# Reading side-chain replacements in a nanobody against HapK

An arginine, long and positively charged, sits on a helix among the acidic and hydrophobic residues of this site on the REDY-like protein HapK from Algoriphagus.

Target sequence: MKKVIITAKVEDSAKWEEGFRTHGELFKRQTCASPIHISIQEGNEVALIFEVENLDTYMKILETEGPAAMANDGVIRETVKIFVMDKEFHL

Starting nanobody: QVQLQESGGGLVQPGGSLRLSCAASGTTINSRLMGWYRQAPGKERELVASITPAGRTYYAESVEGRFTISRDNVKNTLYLQMNSLKPEDTAMYYCRDILSDSWGQGTQVTVSS

The two are predicted to dock like this:
């Protein structure tokens, strides 16, 4: 499983969360594991952390369906950053 | 604002090579889903290659083994190395920041004897 973090700015945090919570079937097709953790900060900034079973499938569906879903949710799409975790620090 | 500017297109003979560049500003491309697309006359734009933030690459079947997408995070530049070029590769080539739906102006590649 690959760990992914996404950060973005949004037009309206409440609108974003409402729309985000409607995408369960899309996230399942993207092979996202439950749960997707979210954080919403003052200044309309959001962060997600989740795991995916198949990163190739995730990215392919994101490429084709992601822009429309993000636009629907009021994501300022030029602010989206995607971090795929590839390094560890063991205590 | 994301701004993308392609370069490196031109006229080349079949079997030749070209390297396309896409200079990006207003974003850091190593955290973005980036792609190269092409549009031949009378056809829709099609994905040629993409690269994920983790550096994983994807290619259209028609270019697999001939084209290589890469990036230079210091120069904030996306590349497409095109080898063994064929007449059917003739198209306008575009750089795209996929999620923001930001496109460059394009660079023409023409493969003709």
């Amino acid at each position: 499983m690959k760990k992914v973090i996404i950060t973005a700015k949004v037009e309206d945090s409440a609108k974003w969360e409402e729309g985000f919570r409607t995408h369960g079937e899309l996230f399942k097709r993207q092979t996202c594991a439950s749960p997707i953790h979210i954080s919403i900060q003052e200044g309309n900034e959001v962060a997600l952390i989740f795991e995916v079973e198949n990163l190739d499938t995730y990215m392919k569906i994101l490429e084709t369906e992601g822009p429309a879903a993000m636009a629907n949710d009021g994501v300022i799409r030029e602010t989206v950053k995607i971090f795929v975790m590839d390094k560890e620090f063991h205590l | 604002q994301v701004q993308l500017q392609e370069s490196g297109g031109g006229l080349v003979q079949p079997g030749g090579s070209l390297r396309l560049s896409c200079a990006a500003s207003g974003t850091t491309i190593n955290s973005r889903l980036m792609g190269w697309y092409r549009q031949a006359p009378g056809k829709e734009r099609e994905l040629v290659a993409s690269i994920t933030p983790a550096g994983r690459t994807y290619y259209a079947e028609s270019v697999e083994g001939r084209f290589t997408i890469s990036r230079d995070n210091v120069k904030n530049t996306l590349y497409l190395q095109m080898n063994s070029l064929k007449p059917e590769d003739t198209a306008m080539y575009y750089c795209r920041d996929i999620l923001s739906d930001s496109w460059g102006q394009g660079t023409q590649v023409t493969v003709s004897s």

All structures and changes in binding here come from computation, not experiment. Residues are numbered sequentially along each chain, not by an antibody scheme. Each candidate is made from, and compared with, the best design so far, called the incumbent. Replacements are always in the nanobody, whose binding loops are CDR1, CDR2 and CDR3.

## p.Ala54Gly/p.Asp101Asn

What comes of removing a CDR2 methyl group and a CDR3 charge? Predicted binding stays about the same. Neither the start nor this candidate can be placed reliably on HapK, and the start remains the incumbent.

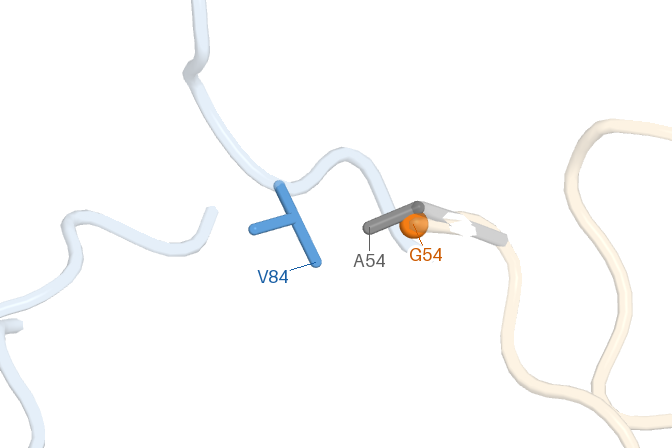
Replacement p.Ala54Gly and target Val84, with the old side chain gray, the new orange and target residues blue. Each close-up shows one of several predicted models, with close polar atoms joined by dashes; the text follows the consensus of the predictions, so the two can differ.

## p.Leu99Asp/p.Ser100Trp

Does CDR3 benefit from an acid and a large ring? The pair is predicted to be harmful and is dropped. With no dependable pose before or after, contacts cannot explain why.

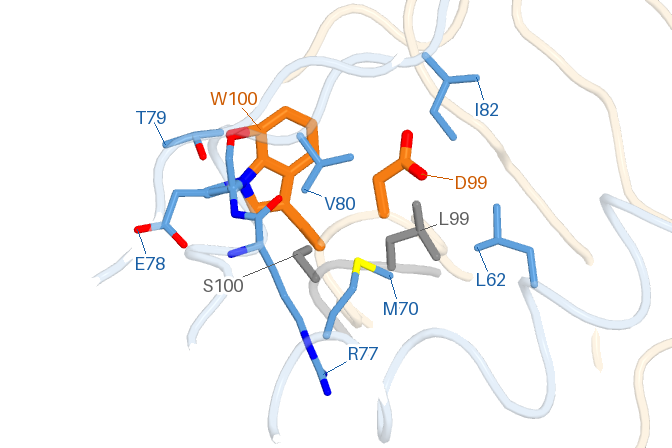
Replacements p.Leu99Asp/p.Ser100Trp with target residues including Leu62, Arg77 and Glu78.

## p.Leu33Met/p.Arg56Lys

Do conservative replacements in CDR1 and CDR2 matter? These are predicted to be harmless but no help. The binding position stays uncertain, and neither is kept.

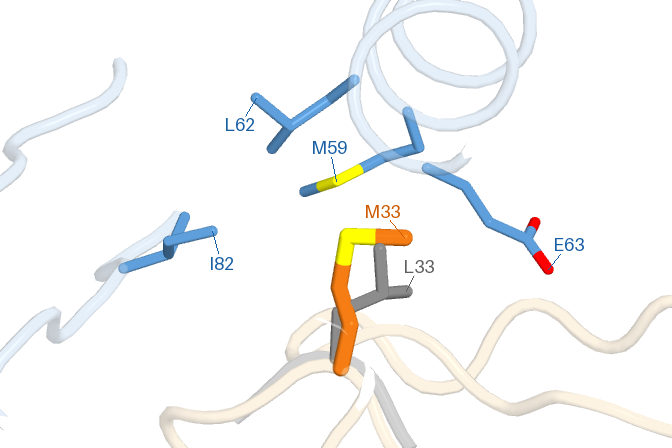
Replacement p.Leu33Met with target Met59, Leu62, Glu63 and Ile82.

## p.Thr52Asn/p.Leu99Ile

What follows from an amide in CDR2 and a shifted side-chain branch in CDR3? The result is a predicted gain, and both carry forward. A credible pose emerges, with Asn52 against target Met59. Ile99 nestles among target Leu62, Pro67, Arg77 and Val80, and its backbone hydrogen-bonds to that arginine. Isoleucine plausibly suits this largely hydrophobic patch, though the two replacements' effects cannot be separated.

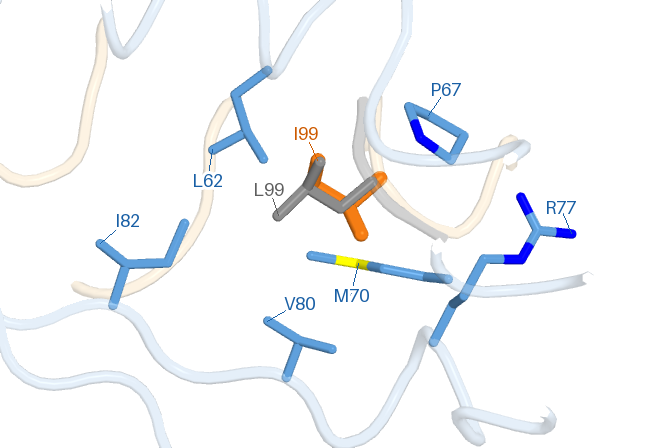
Replacement p.Leu99Ile with target residues including Leu62, Pro67, Arg77 and Val80.

## p.Ala54Val/p.Ile99Met

How do a bulkier CDR2 residue and a more flexible CDR3 residue fare? Predicted binding is weaker, so the incumbent stays. Ala54 rests on target Val84 and Ile99 occupies the hydrophobic patch, whereas the candidate has no trustworthy pose. Crowding by valine or loss of isoleucine's shape could be responsible.

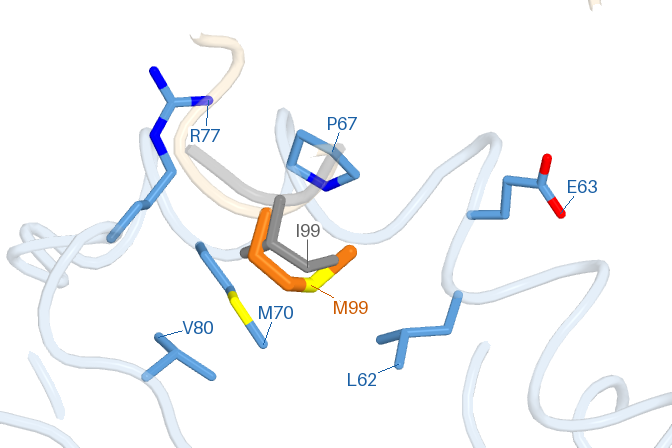
Replacement p.Ile99Met with target residues including Leu62, Pro67, Met70 and Arg77.

## p.Leu33Trp/p.Ser100Val

Is more hydrophobic bulk useful in CDR1 and CDR3? Here it brings a predicted loss and is discarded. Position 33 moves from target Glu63 to Met59 and Leu62. Val100 keeps serine's contact with target Glu78 but meets Arg77 through a backbone hydrogen bond instead of packing.

Despite new contacts elsewhere, binder Val2 leaves target Glu78, and binder Ser31 loses target Lys81 and a backbone hydrogen bond with Ile82. The added bulk may lever CDR1 off that strand.

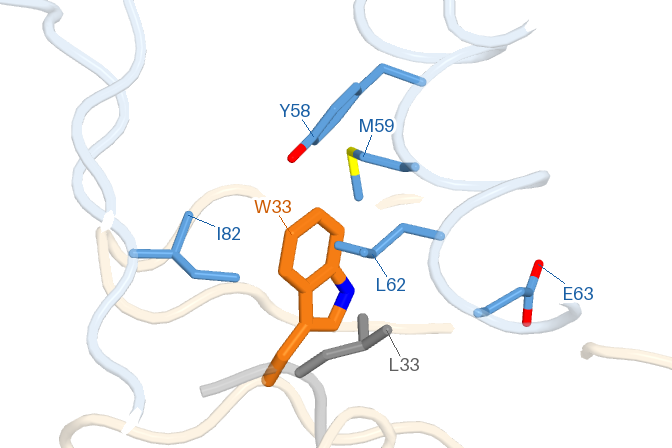
Replacement p.Leu33Trp with target residues including Met59, Leu62 and Glu63.

## p.Ser31Thr/p.Arg56Lys

What about an extra methyl in CDR1 and a different base in CDR2? Predicted binding is stronger, making this the incumbent. Thr31 retains serine's contact with target Lys81 and backbone bond with Ile82, and also reaches Phe83. Lys56 preserves the salt bridge to target Asp56. Elsewhere, binder Leu33 gains target Leu62, while binder Ile99 loses target Pro67. Threonine's added packing is a plausible cause, but it is not tested alone.

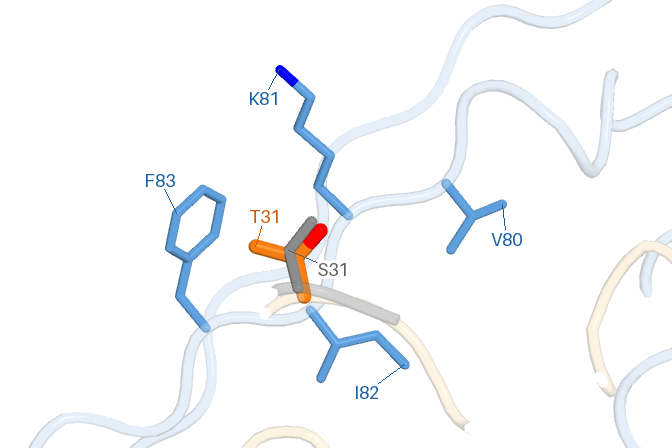
Replacement p.Ser31Thr with target Val80, Lys81, Ile82 and Phe83.

## p.Ser50Trp/p.Ser100Asn

What do a CDR2 ring and a CDR3 amide contribute? They produce a large predicted loss and are dropped. Ser50 has no stable contact, whereas Trp50 reaches target Met59 and Lys60. Asn100 stays against target Arg77 and Glu78, adding a hydrogen bond to the latter's backbone. However, binder Ile99 loses its backbone bond to target Arg77, and binder Leu33 leaves target Leu62. New contacts seem to displace more valuable ones.

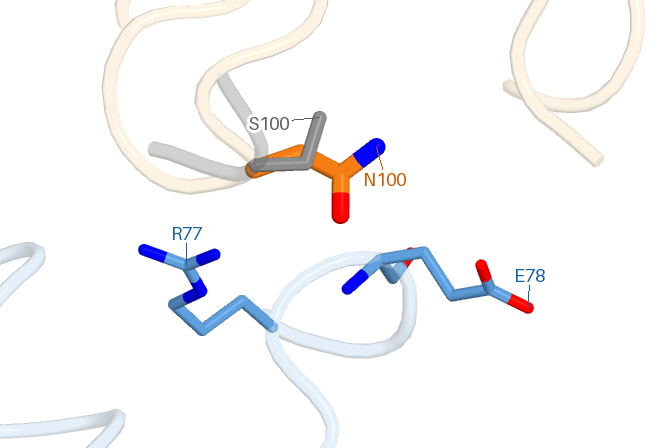
Replacement p.Ser100Asn with target Arg77 and Glu78.

## p.Arg32Asn/p.Lys56Gln

What happens when amides replace positive charges in CDR1 and CDR2? Predicted binding hardly moves, and the incumbent stands. Arg32 hydrogen-bonds to the target backbone at Arg77 and Val80, while Asn32 only grazes Val80. Gln56 exchanges the salt bridge with target Asp56 for contact with Leu55. The contacts do not explain why this costs so little.

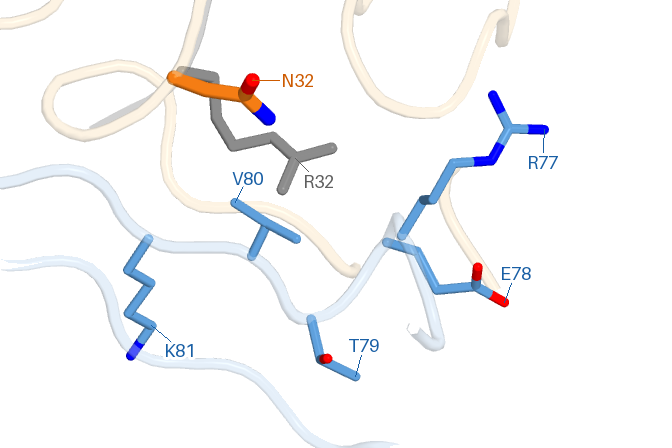
Replacement p.Arg32Asn with target residues including Arg77, Glu78 and Val80.

## p.Gly26Leu/p.Lys56Tyr/p.Ser100Asp

How does one replacement in each loop play out? The trio is predicted to be very harmful and is set aside. No reliable pose remains. In the incumbent, Gly26 brushes target Glu78, Lys56 pairs with target Asp56, and Ser100 lies against target Arg77 and Glu78. Aspartate might repel that glutamate, but any of the three could contribute.

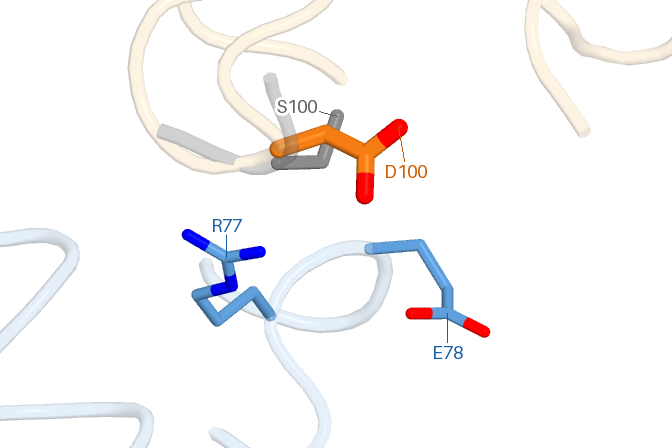
Replacement p.Ser100Asp with target Arg77 and Glu78.

## p.Thr31Trp/p.Ser100Gly

Does enlarging a CDR1 residue while shrinking one in CDR3 pay? Predicted binding weakens, and neither is kept. Trp31 merely repeats threonine's contacts, and Gly100 loses target Glu78 and scarcely reaches Arg77. Binder Leu33 and Ile99 both leave target Leu62, and Ile99 loses its backbone hydrogen bond. Glycine's flexibility may unsettle CDR3.

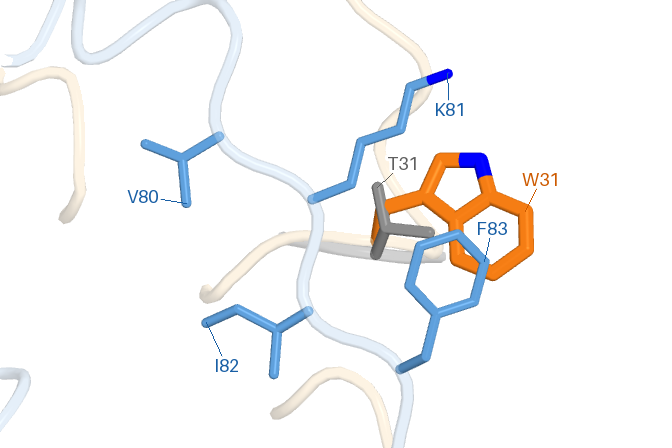
Replacement p.Thr31Trp with target Val80, Lys81, Ile82 and Phe83.

## p.Ile99Phe

Does an aromatic CDR3 residue suit the hydrophobic patch? Predicted binding is far weaker, so isoleucine stays. Phenylalanine keeps target Leu62 and Val80 and adds packing against Pro67, Met70, Arg77 and Ile82, but the backbone bond to Arg77 disappears. Binder Ser100 also leaves that arginine, although binder Asp101 gains a salt bridge to it. The ring probably distorts the loop's seating.

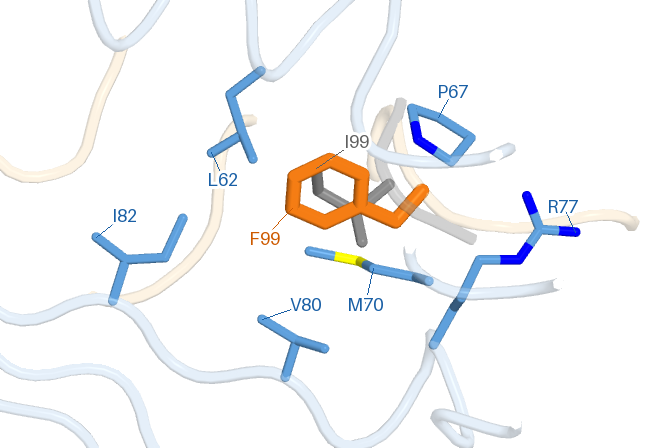
Replacement p.Ile99Phe with target residues including Leu62, Met70, Arg77 and Ile82.

## p.Asp101Phe

What if a ring replaces the acid farther along CDR3? This is a predicted loss, and aspartate stays. Asp101 only skims target Arg77, whereas Phe101 presses on it and on Pro67. Binder Ile99 meanwhile loses target Leu62, suggesting that the ring disturbs nearby packing. Losing a negative charge near arginine may also matter.

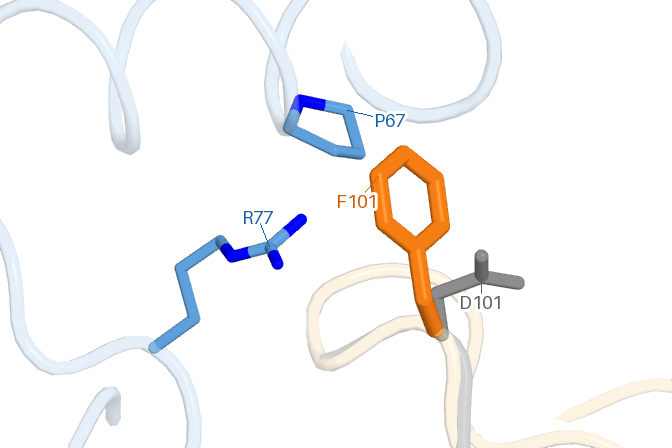
Replacement p.Asp101Phe with target Pro67 and Arg77.

## p.Leu33Arg/p.Pro53Leu

How do a charge in CDR1 and a leucine in CDR2 perform? The predicted loss is large, and both are rejected. Leu33 lies against target Leu62 and Glu63, and Pro53 against target Met59 and Ile82, but the candidate cannot be placed with confidence. Burying a charge or losing proline's rigidity could explain this.

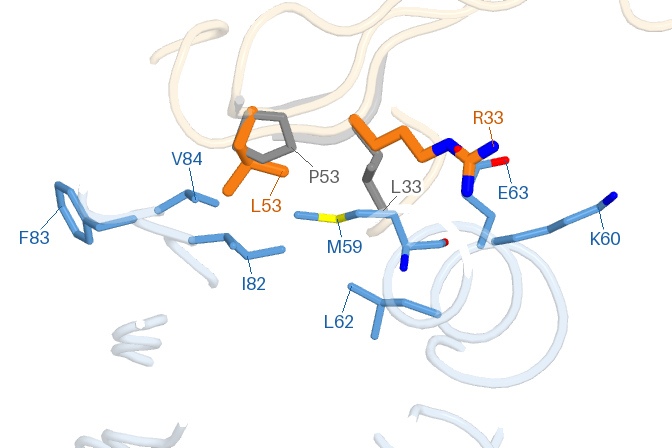
Replacements p.Leu33Arg/p.Pro53Leu laid onto the incumbent's pose, with target residues including Met59, Leu62, Glu63 and Ile82.

## p.Tyr58Lys

What does trading a CDR2 ring for a positive charge do? It is predicted to be helpful and carries forward. Binder Tyr58 makes only glancing contact with target Lys60, whereas Lys58 forms a salt bridge with target Glu63. As this replacement comes alone, charge pairing is the likely reason.

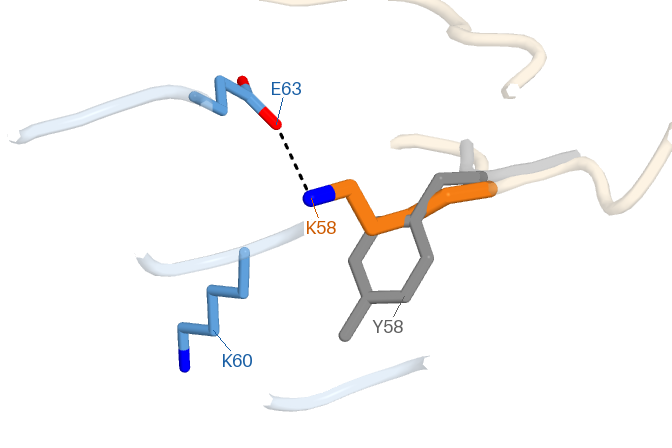
Replacement p.Tyr58Lys with target Lys60 and Glu63.

## p.Thr28Ile

Does a more hydrophobic residue early in CDR1 make a difference? Predicted binding is essentially unchanged, and the incumbent holds. Threonine has no lasting contact and isoleucine just brushes target Lys81, consistent with a peripheral position.

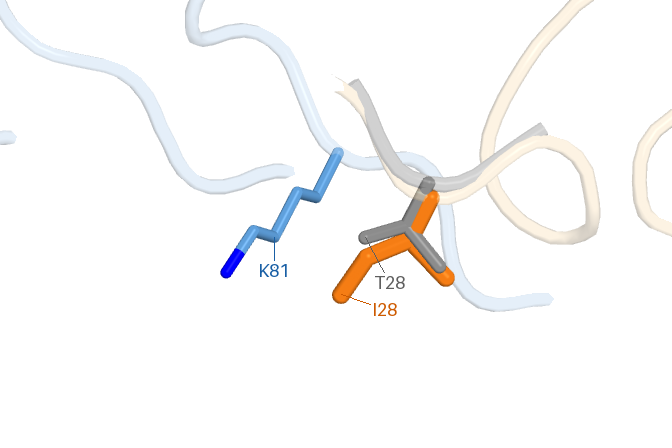
Replacement p.Thr28Ile with target Lys81.

## p.Thr28Ile/p.Asn30Ser/p.Leu33Ile

What if that replacement accompanies two others in CDR1? Together they give a predicted gain, and all are kept. Ile33 holds leucine's contacts with target Leu62 and Glu63 and adds Ile82. Ile28 and Ser30, at previously unengaged positions, lightly touch target Lys81 and Ile82 respectively. Binder Ile99 trades target Val80 for Pro67. Better packing by Ile33 is plausible, but its contribution is not isolated.

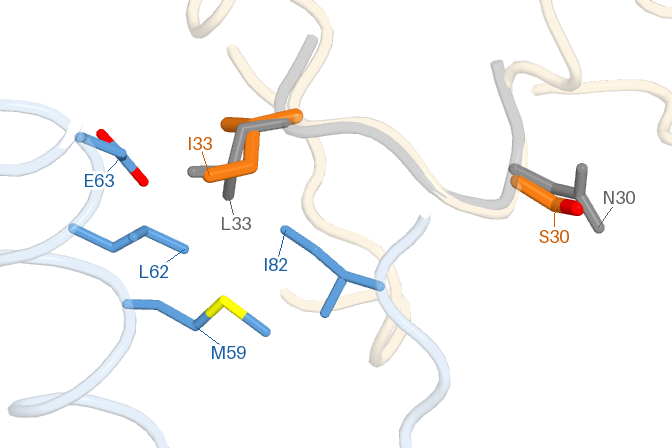
Replacements p.Asn30Ser/p.Leu33Ile with target Met59, Leu62, Glu63 and Ile82.

## p.Met34Leu/p.Ile98Val

Do modest hydrophobic exchanges in CDR1 and CDR3 register? Predicted binding strengthens, and both are adopted. Neither residue at position 34 steadily touches HapK. Ile98 grazes target Glu63 and Pro67, while the smaller Val98 settles against Glu63. Binder Ile99 gains packing with target Arg77 and Val80 but loses Leu62. Either replacement may subtly reseat the loops.

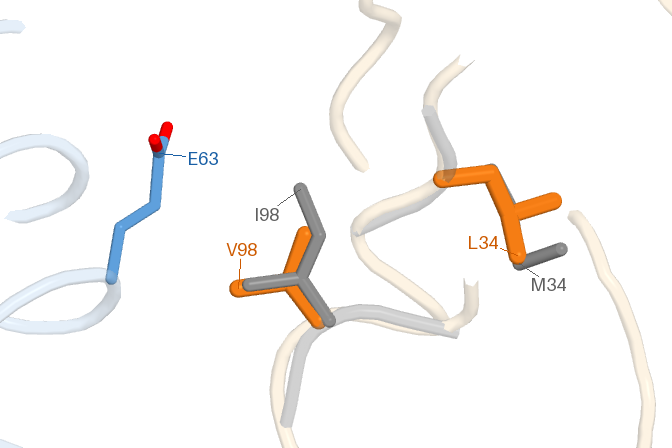
Replacements p.Met34Leu/p.Ile98Val with target Glu63.

## What HapK asks of a binder

That candidate is the best overall, with a confidently modelled interface and far stronger predicted binding than the start.

Final sequence: QVQLQESGGGLVQPGGSLRLSCAASGTIISTRILGWYRQAPGKERELVASINPAGKTKYAESVEGRFTISRDNVKNTLYLQMNSLKPEDTAMYYCRDVISDSWGQGTQVTVSS

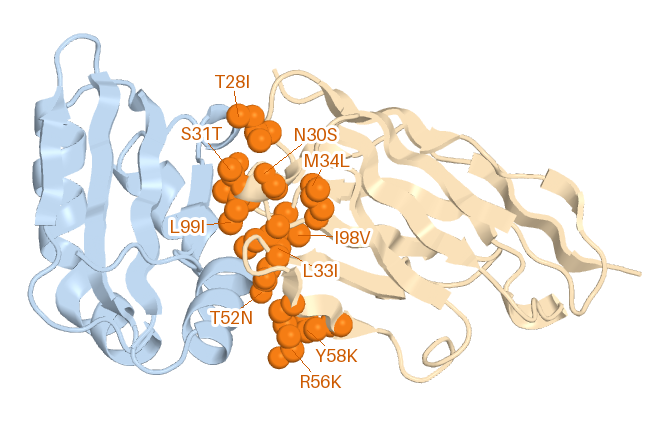
The final complex, with the target pale blue, the binder pale orange and side chains that differ from the start as orange spheres.

In CDR3, the predictions favor isoleucine at 99, fitting against target Pro67, Met70 and Val80 while its backbone bonds to Arg77, flanked by compact Val98 and Ser100. In CDR1 they favor modest branched side chains: Thr31 along the target strand from Lys81 to Phe83, and Ile33 against target Leu62 and Glu63. Binder Arg32 bonds to the target backbone but appears replaceable.

In CDR2, the favored design sets compact Asn52, Pro53 and Ala54 over target Met59, Ile82 and Val84. Lysines at 56 and 58 pair with target Asp56 and Glu63, with clearer support for Lys58.

The predictions argue against phenylalanine at binder positions 99 and 101. Every candidate that introduces tryptophan or replaces Ser100 also fares worse, though those replacements never come alone. Above all, they disfavor bulk that adds contacts at the expense of the backbone hydrogen bonds made by binder positions 31 and 99.